Antibody Fv variants against a bacterial SCP orthologue domain-containing protein

The target is a bacterial SCP orthologue domain-containing protein from Actinomycetes, possibly one domain of it.

Target sequence: MARRRISPEDGRAALAAAGPDAPRTTTATAVRYTLEELAERVPGNSVEVRVPPFGVTQCVPGPRHTRGTPPNVVETDAATWLELVTGRSTWAEATAAGKVSASGLRADLTEWLPLFPGS

Starting Fv, numbered sequentially along each chain: VH: QVQLVQSGAEVKKPGASVKVSCKASGYTFTDYLINWMRQAPGQGLEWMGWIAPAKEPTTYADKFQGRVTFTLDTSISTAYMELSRLRSDDTAVYYCARLPFEPFSKYFDYWGQGTLVTVSS VL: DVVMTQSPLSLPVTLGQPASISCRSSQSLVASNGNTYLHWYLQKPGQSPQLLIYLASKLASGVPDRFSGSGSGTDFTLKISRVEAEDVGVYYCMQALTSSYTFGQGTKLEIK

Predicted complex (target, then binder):
């Protein structure tokens, strides 16, 4: 079954309006939409991606997929996440700046980012 | 002030199900993950999993996968844990706890008072 | 799963004396950002657990400064500089590095 809760129209509008001065609801919608998009493009349960306080998802297939908890965990704040998904920051830059908490051998989203370049 | 208030003690027979509630107050319920732990009599703590405000995704510890379901009712700021096909070794105190959304912290800052579930024939 | 091993499991202490509890993990608890995802909880008799120390060494709000935490990697220590009667209970370490949180077995602190 589809897990998407946010329409592309609402999600892209929120993403375009997101920023330091955006309403909390706009930021929440942008984060949740982009996490839903990641999970749809890269379905699986090998990586937990957390963007507190707004959302969390599981993604990424692999032979290490299990029915239980994901073996890899990634966490960012909302500002960092939105920079990564739009391409305003790269995974390497965010990691080097200490803005990503990554745990596990395959806790690296470089391959699938950005989701919405130029946004 | 933050409170997590759980439903009262339950006595169940093997094979039954139990549903424990956890009502939150004093904070924005949808901003925090709810985690479930249990503690068998005289034993240590065991993590069971968590549920996010959007009801998806959830994560269940491998041991409980297939027997446990977490749900939320955000209109009343309440989380639920349902454990099915109960066995005598499921006798424990069950706790809910919230995970704060301070980035990079991942600790349980407030816990419910616990709900004793006794499974006996 | 990450295995957390506490030592000792039982710790009788004379009131006013220092106490020390060890916790070891089966793998490093340091994430890529340099944070160490090791937390300590106290469960007082008849109560639910309460947070004492987070990220190995940071005191939770309202926790007296006679408590301290140290360590990095796989080897961690909780210390109480002067044990008081209210410190009685079971102390748990917990790792939160992985998606599946695990606790140590607990250390029961008692006043002798």
């Amino acid at each position: 079954m589809a897990r998407r809760r946010i329409s592309p129209e609402d999600g892209r509008a929120a993403l375009a309006a997101a920023g330091p001065d955006a309403p909390r609801t706009t930021t929440a919608t942008a984060v949740r939409y982009t996490l839903e998009e990641l999970a749809e493009r890269v379905p699986g349960n090998s990586v937990e991606v957390r963007v507190p306080p707004f959302g969390v998802t599981q993604c990424v297939p692999g032979p290490r997929h299990t029915r239980g908890t994901p073996p890899n965990v990634v966490e960012t704040d909302a500002a960092t996440w939105l920079e990564l998904v739009t391409g305003r920051s790269t995974w390497a830059e965010a990691t080097a700046a200490g803005k990503v908490s990554a745990s596990g051998l395959r806790a690296d989203l470089t391959e699938w980012l950005p989701l919405f370049p130029g946004s | 002030q933050v409170q997590l208030v759980q439903s009262g003690a339950e006595v169940k027979k093997p094979g039954a199900s139990v549903k424990v509630s956890c009502k939150a107050s004093g904070y924005t319920f949808t901003d925090y993950l709810i985690n479930w732990m249990r503690q068998a009599p005289g034993q240590g703590l065991e993590w069971m999993g968590w549920i996010a405000p959007a009801k998806e995704p959830t994560t269940y510890a491998d041991k409980f996968q297939g027997r446990v379901t977490f749900t939320l009712d955000t209109s009343i700021s309440t989380a639920y844990m349902e454990l099915s096909r109960l066995r005598s070794d499921d006798t424990a105190v069950y706790y809910c706890a919230r995970l704060p959304f301070e980035p990079f912290s991942k600790y349980f800052d407030y816990w419910g008072q616990g709900t004793l579930v006794t499974v006996s024939s | 799963d990450v295995v957390m091993t506490q030592s000792p499991l039982s710790l009788p202490v004379t009131l006013g004396q220092p106490a020390s509890i060890s916790c070891r993990s089966s793998q490093s608890l340091v994430a890529s950002n340099g944070n160490t995802y090791l937390h300590w909880y106290l469960q007082k008799p008849g109560q639910s657990p309460q947070l004492l120390i987070y990220l190995a060494s940071k005191l939770a709000s309202g926790v007296p400064d006679r408590f301290s935490g140290s360590g990095s990697g796989t080897d961690f220590t909780l210390k109480i500089s002067r044990v008081e009667a209210e410190d009685v209970g079971v102390y748990y370490c917990m790792q939160a590095l992985t998606s599946s949180y695990t606790f140590g077995q607990g250390t029961k602190l008692e006043i002798k």

Every structure and effect here is computed, resting on a model's assessment of the predicted interface rather than on measurement.

Round 1 makes heavy-chain F101Y in CDR-H3, which is predicted to destabilize the complex severely. Heavy-chain Phe101 lies against target Pro52 and Pro53, whereas the tyrosine variant cannot be placed reliably. The added hydroxyl may be too polar or bulky for this nonpolar patch. The starting design remains the current lead.

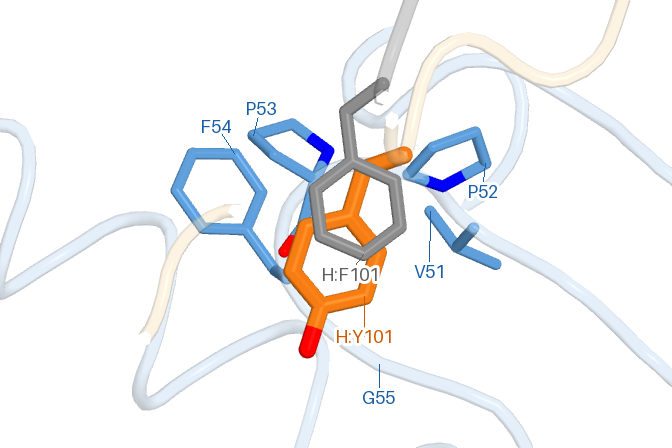
Heavy-chain F101Y is overlaid on the earlier pose near target Pro52 and Pro53, with the old side chain gray, the new one orange and target residues blue. Dashes in these pictures mark polar contacts in a single prediction; the text goes by what most predictions agree on, which may be fewer bonds.

Round 2 tries light-chain Y37F in CDR-L1, and the variant is predicted to bind worse. Light-chain Tyr37 hydrogen-bonds to target Ser101. Phenylalanine keeps the ring but lacks the hydroxyl, and the binding geometry becomes uncertain, suggesting that this bond matters. Tyrosine stays.

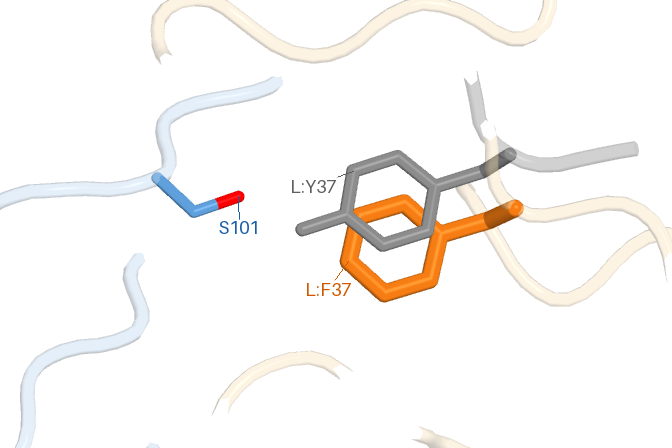
Light-chain Y37F is shown with target Ser101.

In round 3, heavy-chain F101I is predicted to impair binding greatly. A branched aliphatic side chain replaces the ring that rests on target Pro52 and Pro53, and no dependable arrangement emerges. Together with round 1, this suggests that the prolines suit a flat, unsubstituted aromatic ring and that hydrophobicity alone is insufficient. The mutation is dropped.

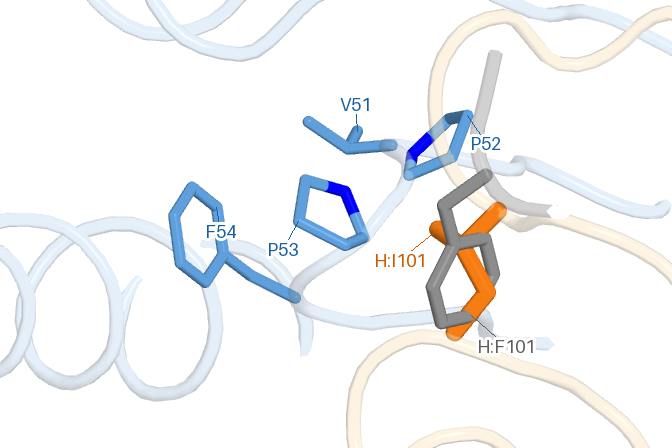
Heavy-chain F101I is overlaid on the earlier pose beside target Val51 through Phe54.

Round 4 combines light-chain S32R in CDR-L1 with light-chain Y101D in CDR-L3. The pair is predicted to bind far worse and is discarded. Light-chain Ser32 hydrogen-bonds to the backbone of target Val100 and Ala102, while light-chain Tyr101 only grazes target Arg50. The variant has no trustworthy placement. Arginine may be too large for the serine's close approach, but the two mutations cannot be judged separately.

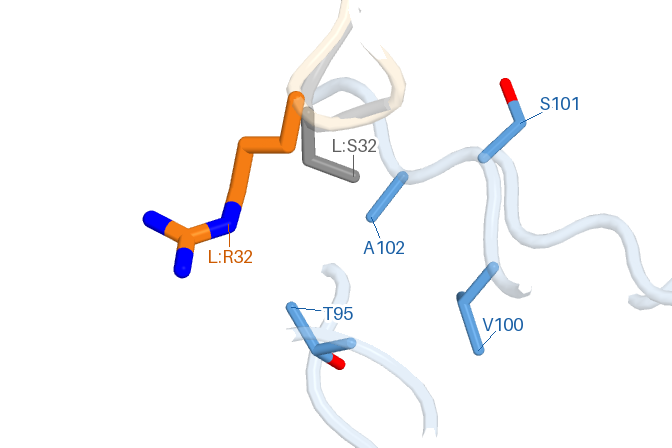
Light-chain S32R is overlaid on the earlier pose near target Val100, Ser101 and Ala102.

Round 5 introduces heavy-chain F104Y in CDR-H3 and is predicted to destabilize the complex sharply. Heavy-chain Phe104 nestles against target Glu75, Thr76 and Ser101, and its backbone hydrogen-bonds to Glu75. With tyrosine the docking is unresolved, perhaps because the site has no room for a hydroxyl. The current lead is unchanged.

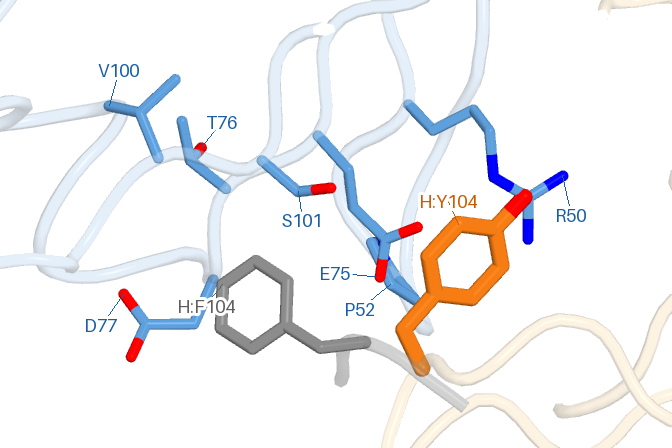
Heavy-chain F104Y is overlaid on the earlier pose among target Glu75, Thr76 and Ser101.

Round 6 makes heavy-chain F104M, which is also predicted to bind much worse. Methionine is hydrophobic but flexible, and no reliable contacts replace those of the ring with target Glu75, Thr76 and Ser101. Both substitutions point to a site fitted to phenylalanine, which is retained.

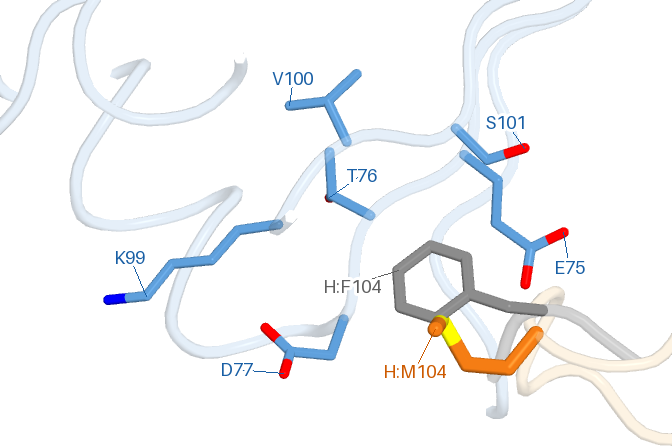
Heavy-chain F104M is overlaid on the earlier pose near target Glu75, Thr76 and Ser101.

In round 7, heavy-chain K55E in CDR-H2 is predicted to improve binding. The lysine has no lasting contact with the target, whereas glutamate lies against target Arg32 and forms a salt bridge with it. That attraction plausibly outweighs the like charge of nearby target Glu36. Heavy-chain Phe101 also gains contact with target Arg50. This variant becomes the current lead.

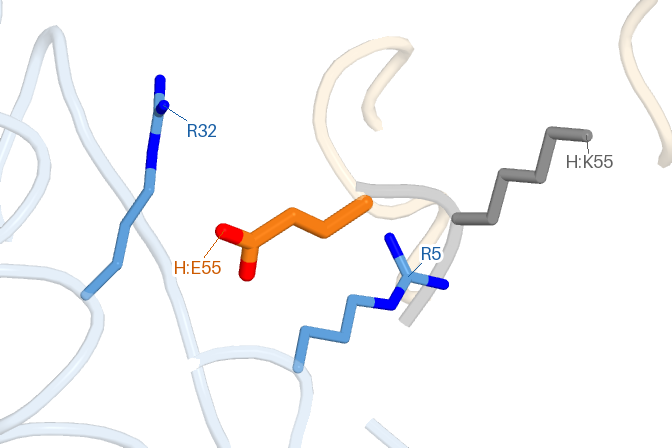
Heavy-chain K55E is shown with target Arg5 and Arg32.

Round 8 adds heavy-chain S105F in CDR-H3, a mutation predicted to impair binding severely. The serine only skims target Arg50 and Glu75, and the phenylalanine variant cannot be positioned with confidence. Such light contacts do not explain the loss, though a large ring might distort the loop. Serine is kept.

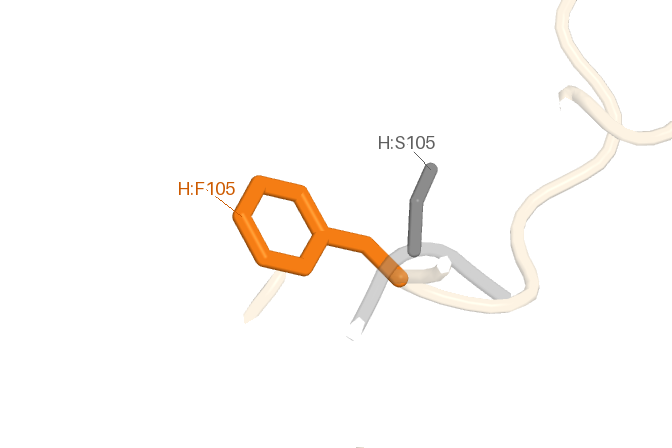
Heavy-chain S105F is overlaid on the earlier pose, with no target residue close enough to draw.

Round 9 pairs heavy-chain L33K in CDR-H1 with light-chain Y37L. Together they are predicted to destabilize the complex greatly, and neither is kept. In the current lead, heavy-chain Leu33 brushes target Arg50 and light-chain Tyr37 bonds to target Ser101, but the variant's placement is uncertain. Lysine could repel the arginine, and leucine cannot supply the hydrogen bond, so either or both may contribute.

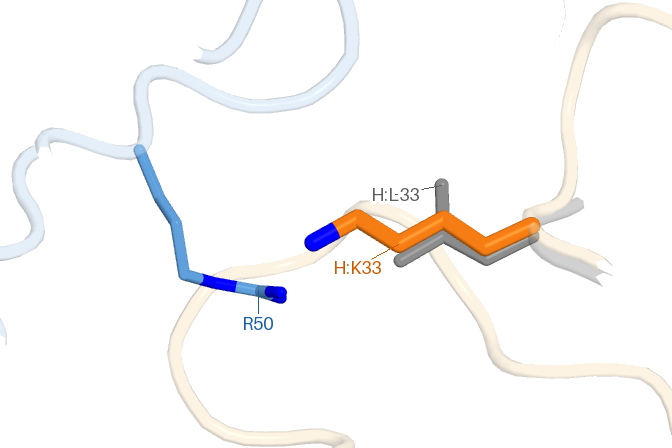
Heavy-chain L33K is overlaid on the earlier pose beside target Arg50.

Round 10 revisits heavy-chain F104M, now with light-chain N33T in CDR-L1, and the variant is predicted to bind far worse. Both original residues touch target Ser101, and the phenylalanine also engages target Glu75. The new contacts cannot be established. Round 6 suggests that methionine alone could account for the loss, leaving threonine's effect unknown. Both mutations are dropped.

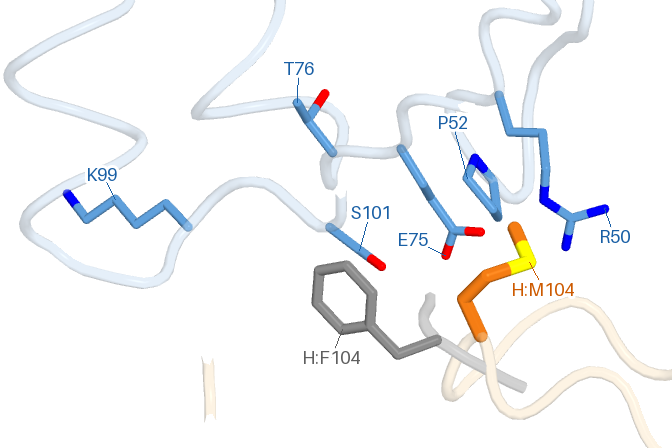
Heavy-chain F104M is overlaid on the earlier pose near target Arg50, Glu75 and Ser101.

In round 11, heavy-chain P103S in CDR-H3 is predicted to impair binding by a large margin. The proline sits against target Pro52 and Asp77, while serine yields no well-defined complex. Proline probably offers both nonpolar surface and a restrained backbone between heavy-chain Phe101 and Phe104. It stays.

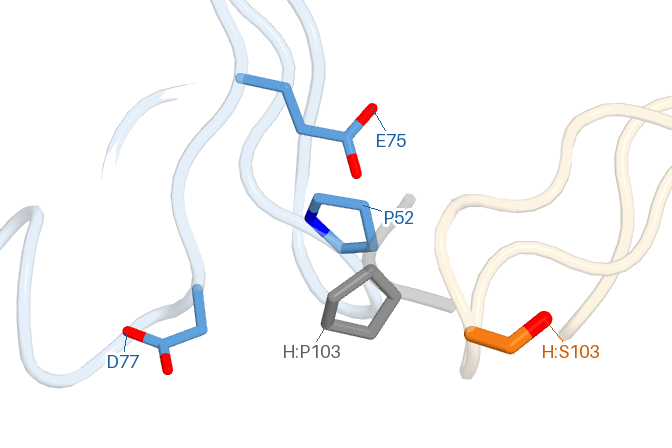
Heavy-chain P103S is overlaid on the earlier pose with target Pro52, Glu75 and Asp77.

Round 12 makes heavy-chain L99E in CDR-H3, which is predicted to stabilize the complex. Leucine scarcely reaches target Arg50, but glutamate forms a salt bridge with it, and light-chain Tyr101 gains a hydrogen bond to the same arginine. Meanwhile, heavy-chain Glu55 loses its packing and salt bridge with target Arg32, and heavy-chain Phe101 loses contact with Arg50. Giving Arg50 polar partners appears to outweigh these losses. The current lead now carries heavy-chain K55E and L99E.

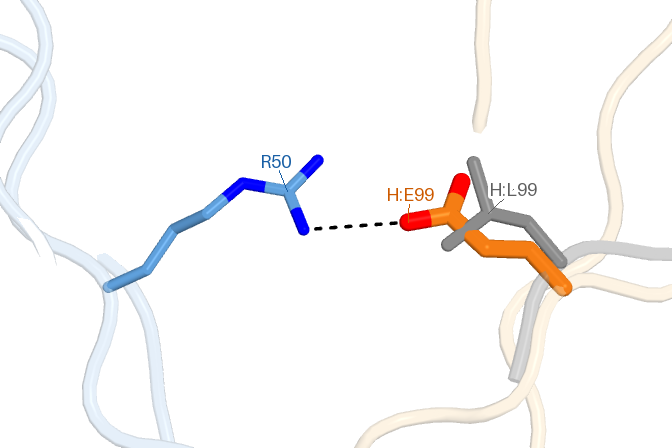
Heavy-chain L99E is shown with target Arg50.

Round 13 combines heavy-chain A52L and P57F in CDR-H2, and the variant is predicted to bind better. Where alanine only grazes target Val56, leucine rests on target Gly55. Phenylalanine extends the proline's contact with Val56 to target Thr57 and Gln58. Fuller coverage of this strand is a likely explanation, though neither mutation is tested alone.

Elsewhere, heavy-chain Glu55 regains its contacts with target Arg32 and is no longer close to target Glu36, and heavy-chain Phe101 again meets target Arg50. Heavy-chain Asp62 loses a hydrogen bond to target Thr69, though it is still modelled bonding to that residue's backbone. Both mutations join the current lead.

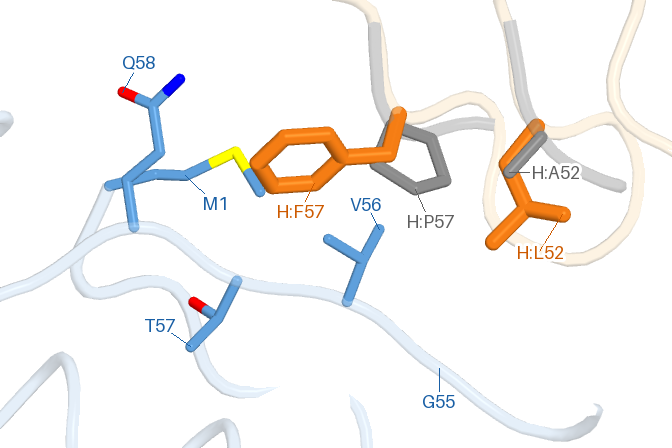
Heavy-chain A52L and P57F are shown with target Gly55 through Gln58.

Round 14 tries light-chain L97I in CDR-L3, which is predicted to leave binding about the same. Either residue lies against target Ser103 and hydrogen-bonds to it through the light-chain backbone, so side-chain branching seems to matter little. The current lead keeps leucine.

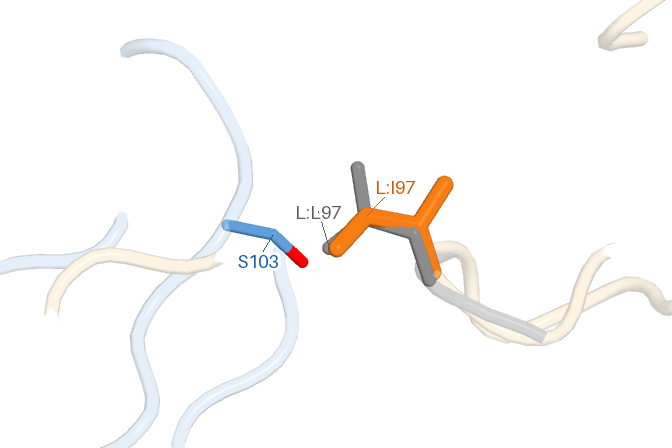
Light-chain L97I is shown with target Ser103.

The best design carries heavy-chain A52L, K55E, P57F and L99E. Its interface is confidently modelled, and it is predicted to bind far better than the start.

Final Fv: VH: QVQLVQSGAEVKKPGASVKVSCKASGYTFTDYLINWMRQAPGQGLEWMGWILPAEEFTTYADKFQGRVTFTLDTSISTAYMELSRLRSDDTAVYYCAREPFEPFSKYFDYWGQGTLVTVSS VL: DVVMTQSPLSLPVTLGQPASISCRSSQSLVASNGNTYLHWYLQKPGQSPQLLIYLASKLASGVPDRFSGSGSGTDFTLKISRVEAEDVGVYYCMQALTSSYTFGQGTKLEIK

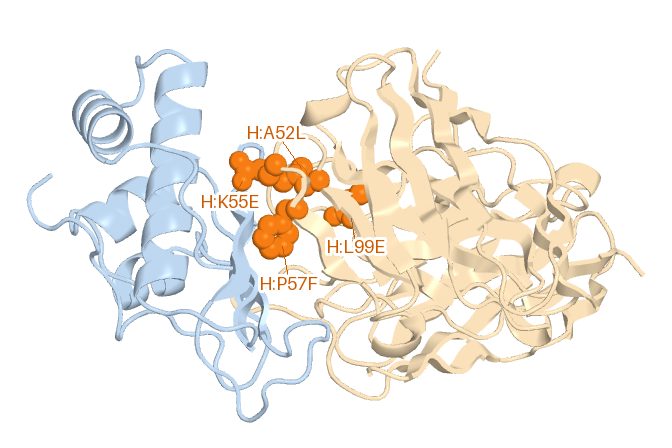
The whole final complex shows the target in pale blue and the binder in pale orange, with side chains that differ from the start as orange spheres.

Against this target, the predictions favor a closely fitted CDR-H3 core: heavy-chain Phe101 on target Pro52 and Pro53, heavy-chain Pro103 beside target Pro52 and Asp77, and heavy-chain Phe104 against target Glu75, Thr76 and Ser101. Around it, they favor acidic side chains at heavy-chain positions 55 and 99, facing target Arg32 and Arg50, and a larger hydrophobic pair at heavy-chain positions 52 and 57, along target Gly55 through Gln58. They also support keeping the hydroxyl of light-chain Tyr37 for target Ser101 and, less certainly, the small light-chain Ser32 against the target backbone. Light-chain position 97 accepts leucine or isoleucine.

The predictions disfavor even conservative replacements of the two core phenylalanines, serine at heavy-chain position 103 and a bulky ring at heavy-chain position 105. Lysine at heavy-chain position 33, arginine at light-chain position 32 and aspartate at light-chain position 101 are also suspect, although each appears only alongside another mutation.